The target was a phosphoglycolate phosphatase from a Marinimicrobia bacterium.

Target sequence: MSIQNIVWDWNGTIVNDAQVFVDTMNFLLASESLPLTHLQDYRQNFVFPVEQYWKHLGFSLNTKEFNKKNSLFIKQYQKNMFVPLLHPGIKKLIGLLNAEKIRQFVLSASENSLLQQSIKHYKLTSLFVDCFGVKNLNAKGKELLGKKLFKKHFLNNKKTLLIGDTEYDARVADALGCPVVLVSYGHINHNRLSKTNKTVVASVKELSDFIFSNQ

The site combined a helical face, running from about Thr63 to Gln78 of the target, with a neighbouring helix bearing Leu114 and several surrounding loops. The starting design was a 92-residue minibinder.

Starting sequence: SDDDDVRYLQFLINFQAEFNGGDGDGDDEEQILSAIQVLLYALILIDSEAAMREFLNFLKEDGIPFDEVVKNFKDDPELKPLLKRLEKIEKQ

Folding the sequences together gives this model.
């Protein structure tokens, strides 16, 4: 397969932000005198809806109490949205792909103006042809937005690789009819990602090797 | 600033879309209402008319009737004053 286009997920895939989620959760766990969690446990046990993950961690909250405390969690998380670094080597890889004239796009659940601000912060603006963010609470918004991205840029789905870090990204790729590679260094560990029966790579180096071995 | 308040609300909306809807159908009314409840509590904390206008615009764009939001949350004494402020802004 000759890859012409890459569609990147943002959080967890390009930005190394899982530790900020864990650190923010530990702030709240400590305030409730609950056992702290760590990144390995997070990657194994994070589930949707997020309320179920809080119950796993030992919170005993009804839905109203959860929603109230979750708004505080998100506020604390947002304060640190630019603290994460990029995954080591990812900027270099994106640069190499651009030099090979592979078109690169971002498809993210982040709102488009916030996504653009983040891309600018990490100094990646010139490396992406277009970046699409979601503006709704609908979980299928990323699939629909992906179809718009493919149509707008005339992407051949058989020559377009999606790269993400969650099981949801596998479903998005299926909906778009394109191949996908999942990275296990984001929000979901290798064991869980392997159950999708998609290609899983454990590092930016492995991702690079996979991409260039298929050119 | 008003821009920062709107930006924070947009961040909340996108965070919940990314993390709350990953495994579900996304049409689950209960999960949508739960996400709206998070936004309503955040609007109390932000205390910004600009953020309230952005929230109302978001409901309109996402096809969520404001009357349904009021119906579901009107009996919460913490949210009642906010809902009255939102009703006033919506009528402008």
């Amino acid at each position: 397969m000759s890859i012409q286009n890459i569609v990147w997920d943002w959080n967890g895939t390009i930005v190394n932000d899982a530790q900020v989620f864990v650190d923010t959760m530990n702030f709240l766990l400590a305030s409730e005198s609950l056992p702290l969690t760590h990144l390995q446990d997070y990657r194994q046990n994070f589930v949707f809806p997020v309320e179920q993950y809080w119950k796993h961690l030992g919170f005993s909250l009804n839905t109203k109490e959860f929603n109230k405390k979750n708004s505080l969690f998100i506020k604390q998380y947002q304060k640190n949205m630019f603290v994460p670094l990029l995954h080591p080597g990812i900027k270099k890889l994106i640069g190499l792909l651009n030099a090979e004239k592979i078109r690169q796009f971002v498809l993210s659940a982040s709102e488009n103006s916030l996504l653009q601000q983040s891309i600018k912060h990490y100094k990646l603006t010139s490396l992406f042809v277009d970046c699409f963010g979601v503006k709704n609470l609908n979980a299928k918004g990323k699939e629909l937005l992906g179809k718009k991205l493919f149509k707008k840029h005339f992407l051949n789905n058989k020559k377009t690789l999606l790269i993400g870090d969650t099981e949801y990204d596998a479903r998005v790729a299926d909906a778009l009819g394109c191949p996908v590679v999942l990275v296990s260094y984001g929000h979901i560990n290798h064991n869980r990602l392997s159950k999708t029966n998609k290609t899983v790579v454990a590092s930016v180096k492995e991702l690079s090797d996979f991409i260039f071995s298929n050119q | 600033s008003d821009d920062d308040d709107v930006r924070y609300l947009q961040f909340l909306i996108n965070f919940q879309a990314e993390f709350n809807g990953g495994d579900g159908d996304g049409d689950d009314e209960e999960q949508i209402l739960s996400a709206i409840q998070v936004l309503l509590y955040a609007l109390i904390l932000i205390d910004s008319e600009a953020a309230m206008r952005e929230f109302l615009n978001f409901l309109k764009e996402d096809g969520i009737p404001f009357d349904e939001v009021v119906k579901n949350f009107k009996d919460d004494p913490e949210l009642k004053p906010l809902l009255k402020r939102l009703e006033k802004i919506e009528k402008q």

All structures and binding changes came from a computational model, and none was measured. Each candidate was compared with the parent sequence, the best design up to that point.

## Candidate 1

Replacing binder phenylalanine 15 with tyrosine and glutamate 78 with lysine sent computed binding sharply down. No reliable pose emerged. In the parent, Phe15 of the first helix lay against target Phe21, Phe73, Ile74 and Tyr77, while Glu78, in a loop, formed salt bridges with target Lys64 and Lys68. A hydroxyl in a hydrophobic pocket and a positive charge facing lysines were both plausible penalties.

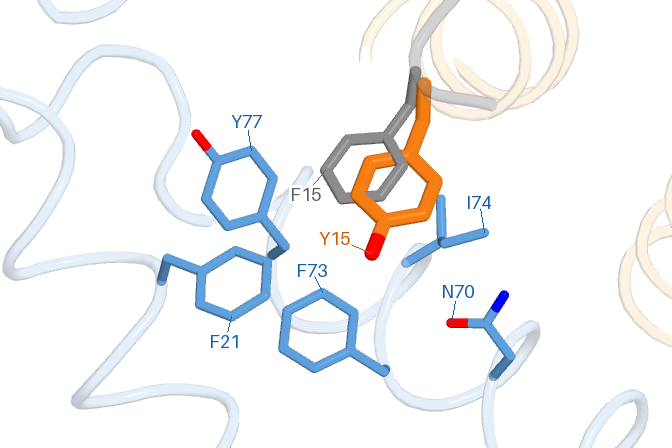
Phenylalanine 15 to tyrosine near target Phe21, Phe73, Ile74 and Tyr77, with the old side chain gray, the new one orange and target residues blue. In every panel, a dashed line is a polar contact in that particular model; the description keeps to bonds found in a majority of the models.

## Candidate 2

The pair isoleucine 13 to tyrosine and glutamate 78 to arginine underperformed badly in silico. Binder Ile13, in the first helix, had only grazed target Leu137, and the model could not place the candidate with confidence. Arginine again reversed the charge facing the target lysines, although the bulky tyrosine may also have interfered.

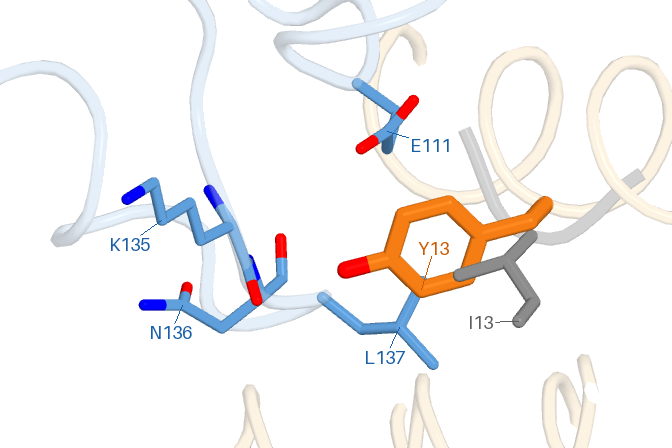
Isoleucine 13 to tyrosine beside target Glu111, Asn136 and Leu137.

## Candidate 3

Changing phenylalanine 11 to glutamate and glutamate 78 to aspartate was predicted to be severely damaging. The pose became uncertain. Binder Phe11, in the first helix, had covered target Ile74, Tyr77, Gln78, Met81 and Leu114, a largely nonpolar patch ill suited to a carboxylate. Aspartate kept the charge at binder position 78 but shortened its reach.

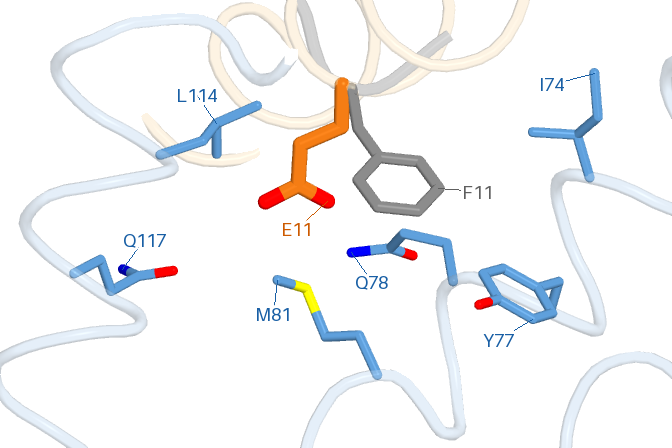
Phenylalanine 11 to glutamate, laid onto the parent pose, near target Ile74, Tyr77, Met81 and Leu114.

## Candidate 4

With leucine 12 changed to lysine and glutamine 16 to asparagine, both in the first helix, computed binding stayed about level. The pose shifted. Binder Lys12 retained leucine's contact with target Ile74 and added hydrogen bonds to Ser71 and the Asn70 backbone, suggesting room for a long chain with a polar tip. Binder Asn16 lost glutamine's faint contacts. The parent sequence was retained.

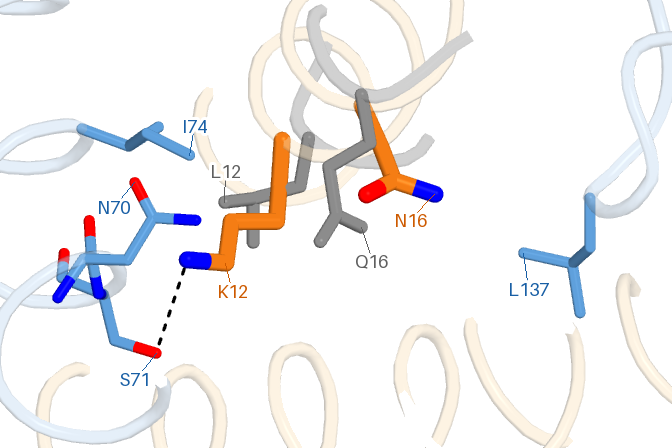
Leucine 12 to lysine and glutamine 16 to asparagine, with target Asn70, Ser71, Ile74 and Leu137.

## Candidate 5

Four replacements, tyrosine 8 to tryptophan, alanine 17 to methionine, glycine 26 to threonine and glutamate 78 to lysine, lowered computed binding steeply. No dependable complex was obtained. In the binder's first helix, Tyr8 had rested on target Lys75 and Gln78, and Ala17 had skimmed target Asn136 and Leu137; the loop residue Gly26 had no steady partner. The repeated charge reversal was a likely contributor, though not isolated.

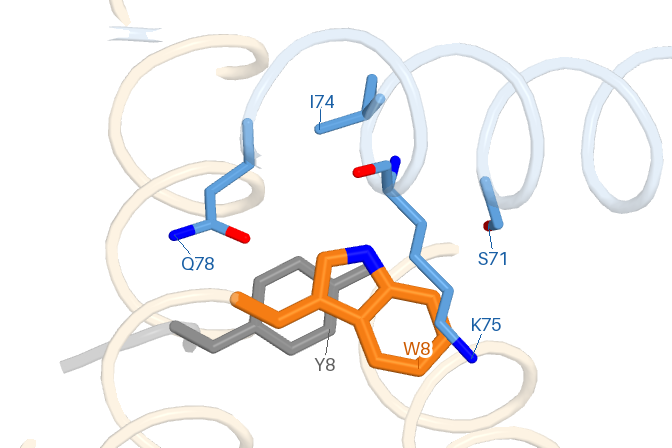
Tyrosine 8 to tryptophan near target Lys75 and Gln78.

## Candidate 6

A candidate combining glutamate 18 to aspartate, glutamine 31 to arginine, alanine 35 to leucine and tyrosine 41 to threonine underperformed in silico. Its placement was unresolved. Binder Glu18, in the first helix, had touched target Asn11 and Ala109 while lying near the like-charged Asp9. In the second helix, Gln31 had brushed target Pro49, Ala35 had met Leu137, and Tyr41 had lain against Lys64 and Lys68. Threonine probably could not span those lysines, but any of the four replacements could have mattered.

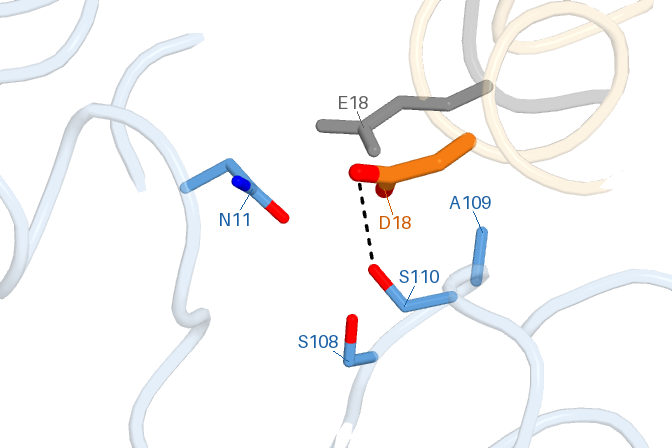
Glutamate 18 to aspartate near target Asn11, Ala109 and Ser110.

## Candidate 7

Computed binding went down with arginine 7 to asparagine, glutamine 37 to glutamate, valine 38 to phenylalanine and phenylalanine 58 to leucine. The model found no convincing pose. In the binder's second helix, Gln37 had hydrogen-bonded to target Asn67, and Val38 had sat against Asn67 and Ser71, where a phenyl ring might not fit. Binder Phe58, in the third helix, had covered target Asn136 and Leu137, whereas Arg7, in the first, had scarcely reached target Gln117.

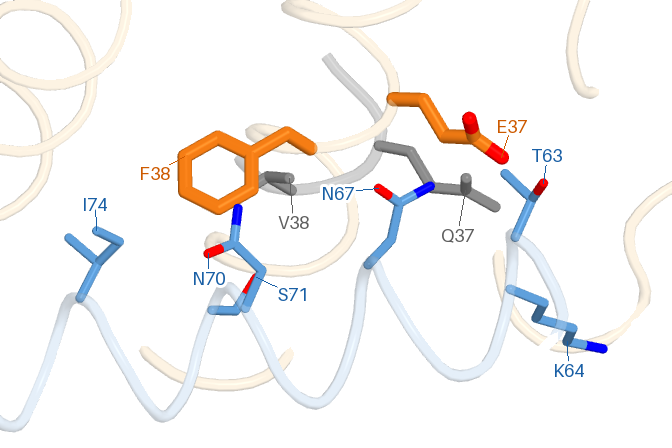
Valine 38 to phenylalanine and glutamine 37 to glutamate, with target Lys64, Asn67 and Ser71.

## Candidate 8

Changing tyrosine 8 to proline and phenylalanine 19 to glutamine, both in the first helix, was predicted to be advantageous. Binder Pro8 kept the contact with target Gln78 but not Lys75, and Gln19 lay on target Phe48 and Pro49, whereas phenylalanine had met His187. The pose shifted, bringing binder Arg7 onto target Gln78 and Met81 and taking binder Glu18 away from target Asp9. Relief of that repulsion may have helped, although neither replacement could be credited alone. This became the parent sequence.

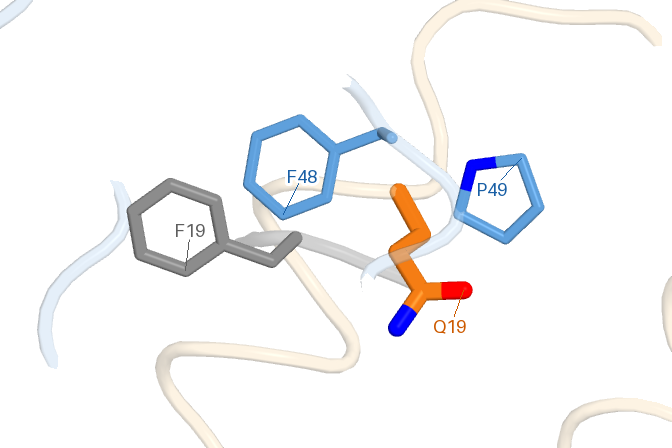
Phenylalanine 19 to glutamine beside target Phe48 and Pro49, with the old binder laid onto the new pose.

## Candidate 9

The pair glutamate 18 to glutamine and leucine 39 to phenylalanine outperformed the parent in silico. Binder Gln18 stayed on target Phe48 but left Ala109, and Phe39, in the second helix, met target Leu137 as leucine had. A neutral amide may have been easier to bury beside an aromatic ring, and phenylalanine offered more nonpolar surface. Meanwhile, binder Phe15 traded target Phe21 and Ile74 for Val50, and Gln19 gained a hydrogen bond to the Val50 backbone. Both replacements were carried forward.

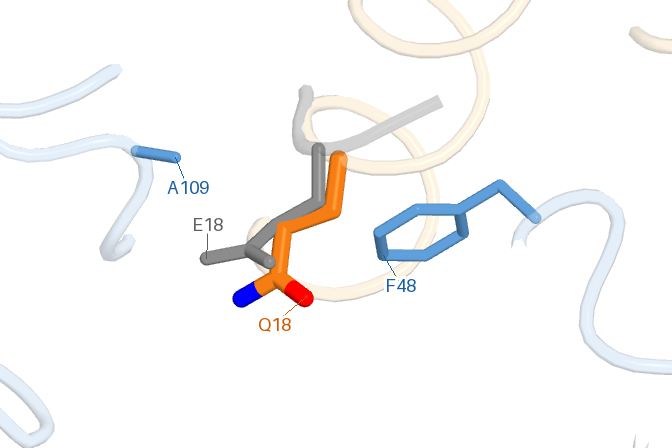
Glutamate 18 to glutamine near target Phe48 and Ala109.

## Candidate 10

Replacing glutamine 10 with phenylalanine, phenylalanine 11 with glutamine, leucine 12 with phenylalanine and alanine 35 with glutamate reduced computed binding. In a shifted pose, binder Gln11 hydrogen-bonded to target Ser110 but gave up Tyr77, Gln78 and Met81. Binder Phe10 left target Leu114 for the loop around Asn136, Phe12 added target Phe21 and Phe73, and Glu35 remained marginal. The new aromatic contacts apparently did not compensate for uncovering the patch beneath position 11.

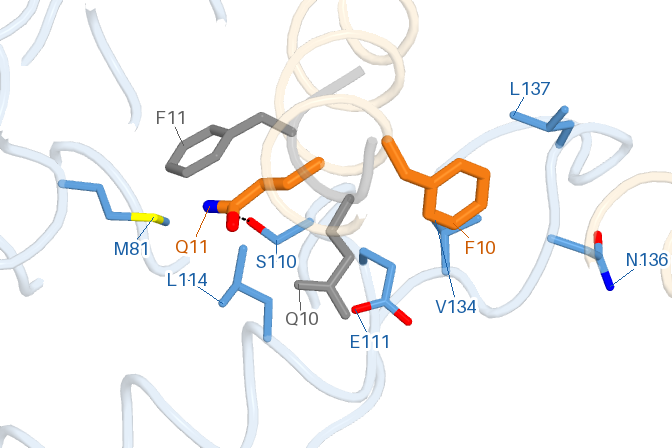
Phenylalanine 11 to glutamine and glutamine 10 to phenylalanine, with target Met81, Ser110, Leu114 and Leu137.

## Candidate 11

Changing isoleucine 32 to leucine and glutamate 78 to isoleucine was predicted to be highly damaging. No trustworthy pose remained. Binder Ile32, in the second helix, had no steady target contact, whereas Glu78 had paired with target Lys68. Loss of that salt bridge was the simpler explanation, though an effect of leucine on the binder's fold was not excluded.

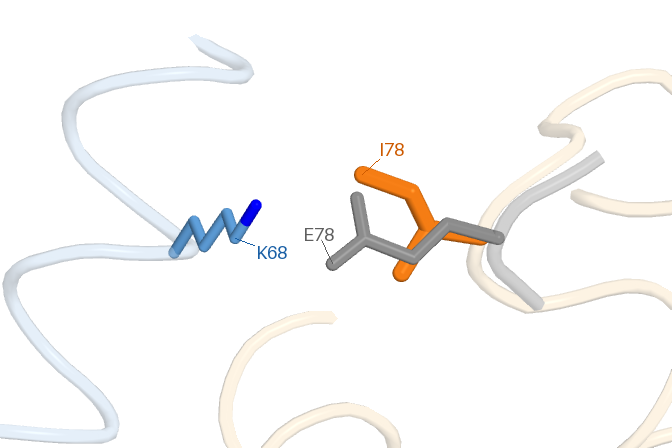
Glutamate 78 to isoleucine, laid onto the parent pose, opposite target Lys68.

## Candidate 12

With glutamine 10 changed to leucine and aspartate 62 to glutamate, the design underperformed in silico. Binder Leu10 kept target Glu111 but lost Leu114. In the third helix, binder Asp62 had hydrogen-bonded to the backbone of target Leu137 and Asn138; glutamate kept only the Leu137 bond, suggesting that the shorter chain fitted this loop better. The pose also moved, detaching binder Arg7 from target Gln78, Met81 and Leu114.

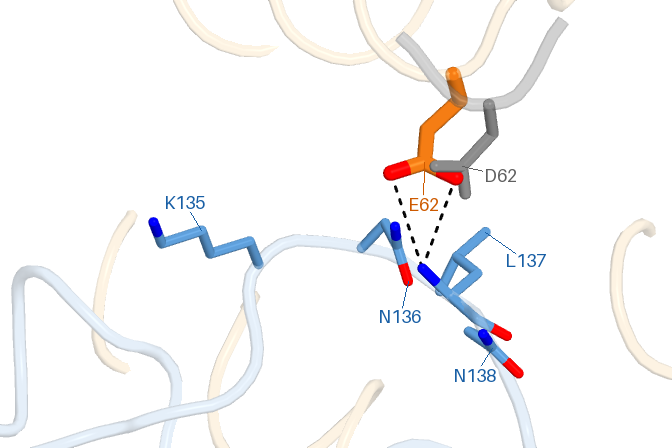
Aspartate 62 to glutamate beside target Asn136, Leu137 and Asn138.

## Candidate 13

Computed binding fell heavily with glycine 21 to glutamate and tyrosine 41 to alanine. The binder could not be positioned reliably. Alanine removed the ring that had lain against target Lys64 and Lys68, as threonine had in candidate 6. Binder Gly21, late in the first helix, had been just within reach of target Tyr168 and Arg171, so crowding by glutamate was also possible.

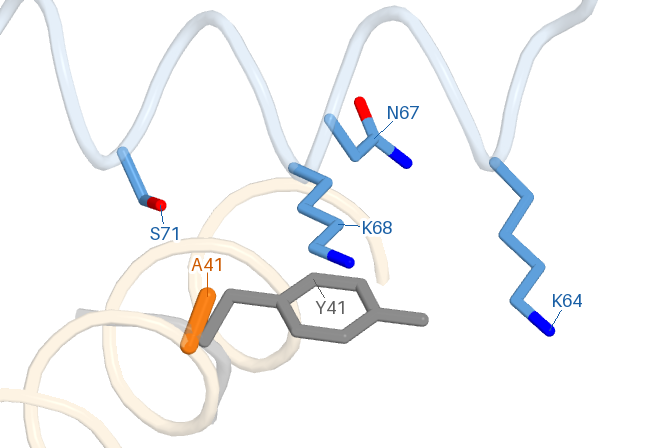
Tyrosine 41 to alanine, laid onto the parent pose, near target Lys64 and Lys68.

## Candidate 14

The replacements glycine 22 to methionine and valine 38 to alanine were predicted to be tolerated, with no clear gain. Binder Met22, in the first helix, reached target Phe48 and Tyr168, and the backbone at positions 21 and 22 hydrogen-bonded to target Arg171, which Gly22 had only grazed. Binder Ala38 kept target Asn67 but lost Asn70 and Ser71. These changes may have offset each other, and the parent sequence stood.

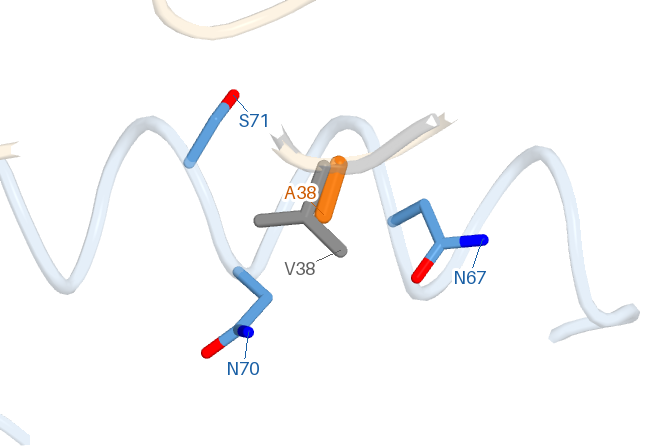
Valine 38 to alanine near target Asn67, Asn70 and Ser71.

## Candidate 15

Computed binding went up with aspartate 3 to glutamate, glycine 22 to alanine, glutamine 37 to glutamate and glutamate 61 to aspartate. Binder Ala22 touched target Phe48, and the backbone bonds to Arg171 reappeared, this time with binder Val38 intact. Binder Glu37 kept glutamine's contacts with target Lys64 and Asn67 while adding a charge that might complement the lysine; its presence in candidate 7 suggested that the loss there arose elsewhere. Binder Glu3 and Asp61, in the first and third helices, had no steady target contacts. All four replacements were kept, with their individual effects unresolved.

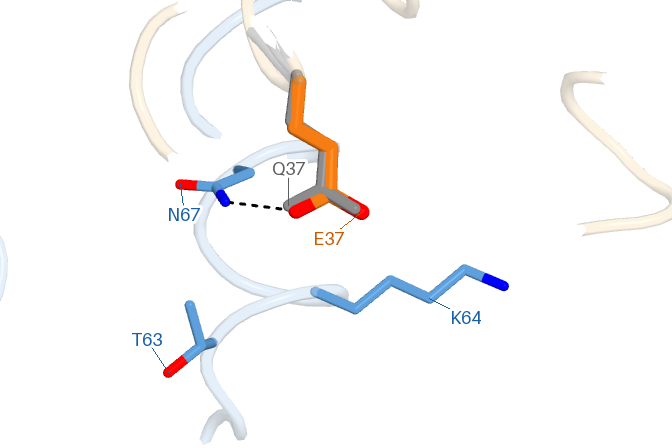
Glutamine 37 to glutamate near target Thr63, Lys64 and Asn67.

## Final design and interface preferences

The best design was candidate 15, which also carried the replacements from candidates 8 and 9. It far outperformed the starting design in silico, and its interface was predicted with confidence.

Final sequence: SDEDDVRPLQFLINFQAQQNGADGDGDDEEQILSAIEVFLYALILIDSEAAMREFLNFLKDDGIPFDEVVKNFKDDPELKPLLKRLEKIEKQ

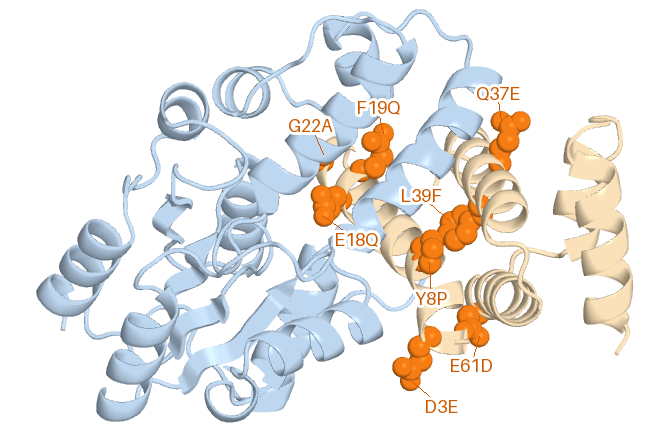
The final complex, with the target pale blue, the binder pale orange and side chains differing from the start as orange spheres.

Because replacements always came in groups, preferences at single positions remained inferences. The predictions favored a nonpolar core on the binder's first helix, with Phe11 on target Tyr77, Met81 and Leu114, and Phe15 on target Val50 and Ile74. They also favored binder Pro8, neutral glutamines at 18 and 19 beside target Phe48, and alanine at 22, whose backbone met target Arg171.

Along the target's Lys64 and Lys68 face, the predictions favored an aromatic binder residue at 41, a compact one at 38, and acidic side chains at 37, 76 and 78. The target's Leu137 loop was matched by hydrophobic Phe39 and the short, hydrogen-bonding Asp62 of the binder.

Changes to avoid, as judged by the model, were polar residues at binder position 11, hydrophobic ones at 10, small ones at 41 and a longer acid at 62. Every candidate that replaced binder Glu78, even with aspartate, was predicted to bind far more weakly.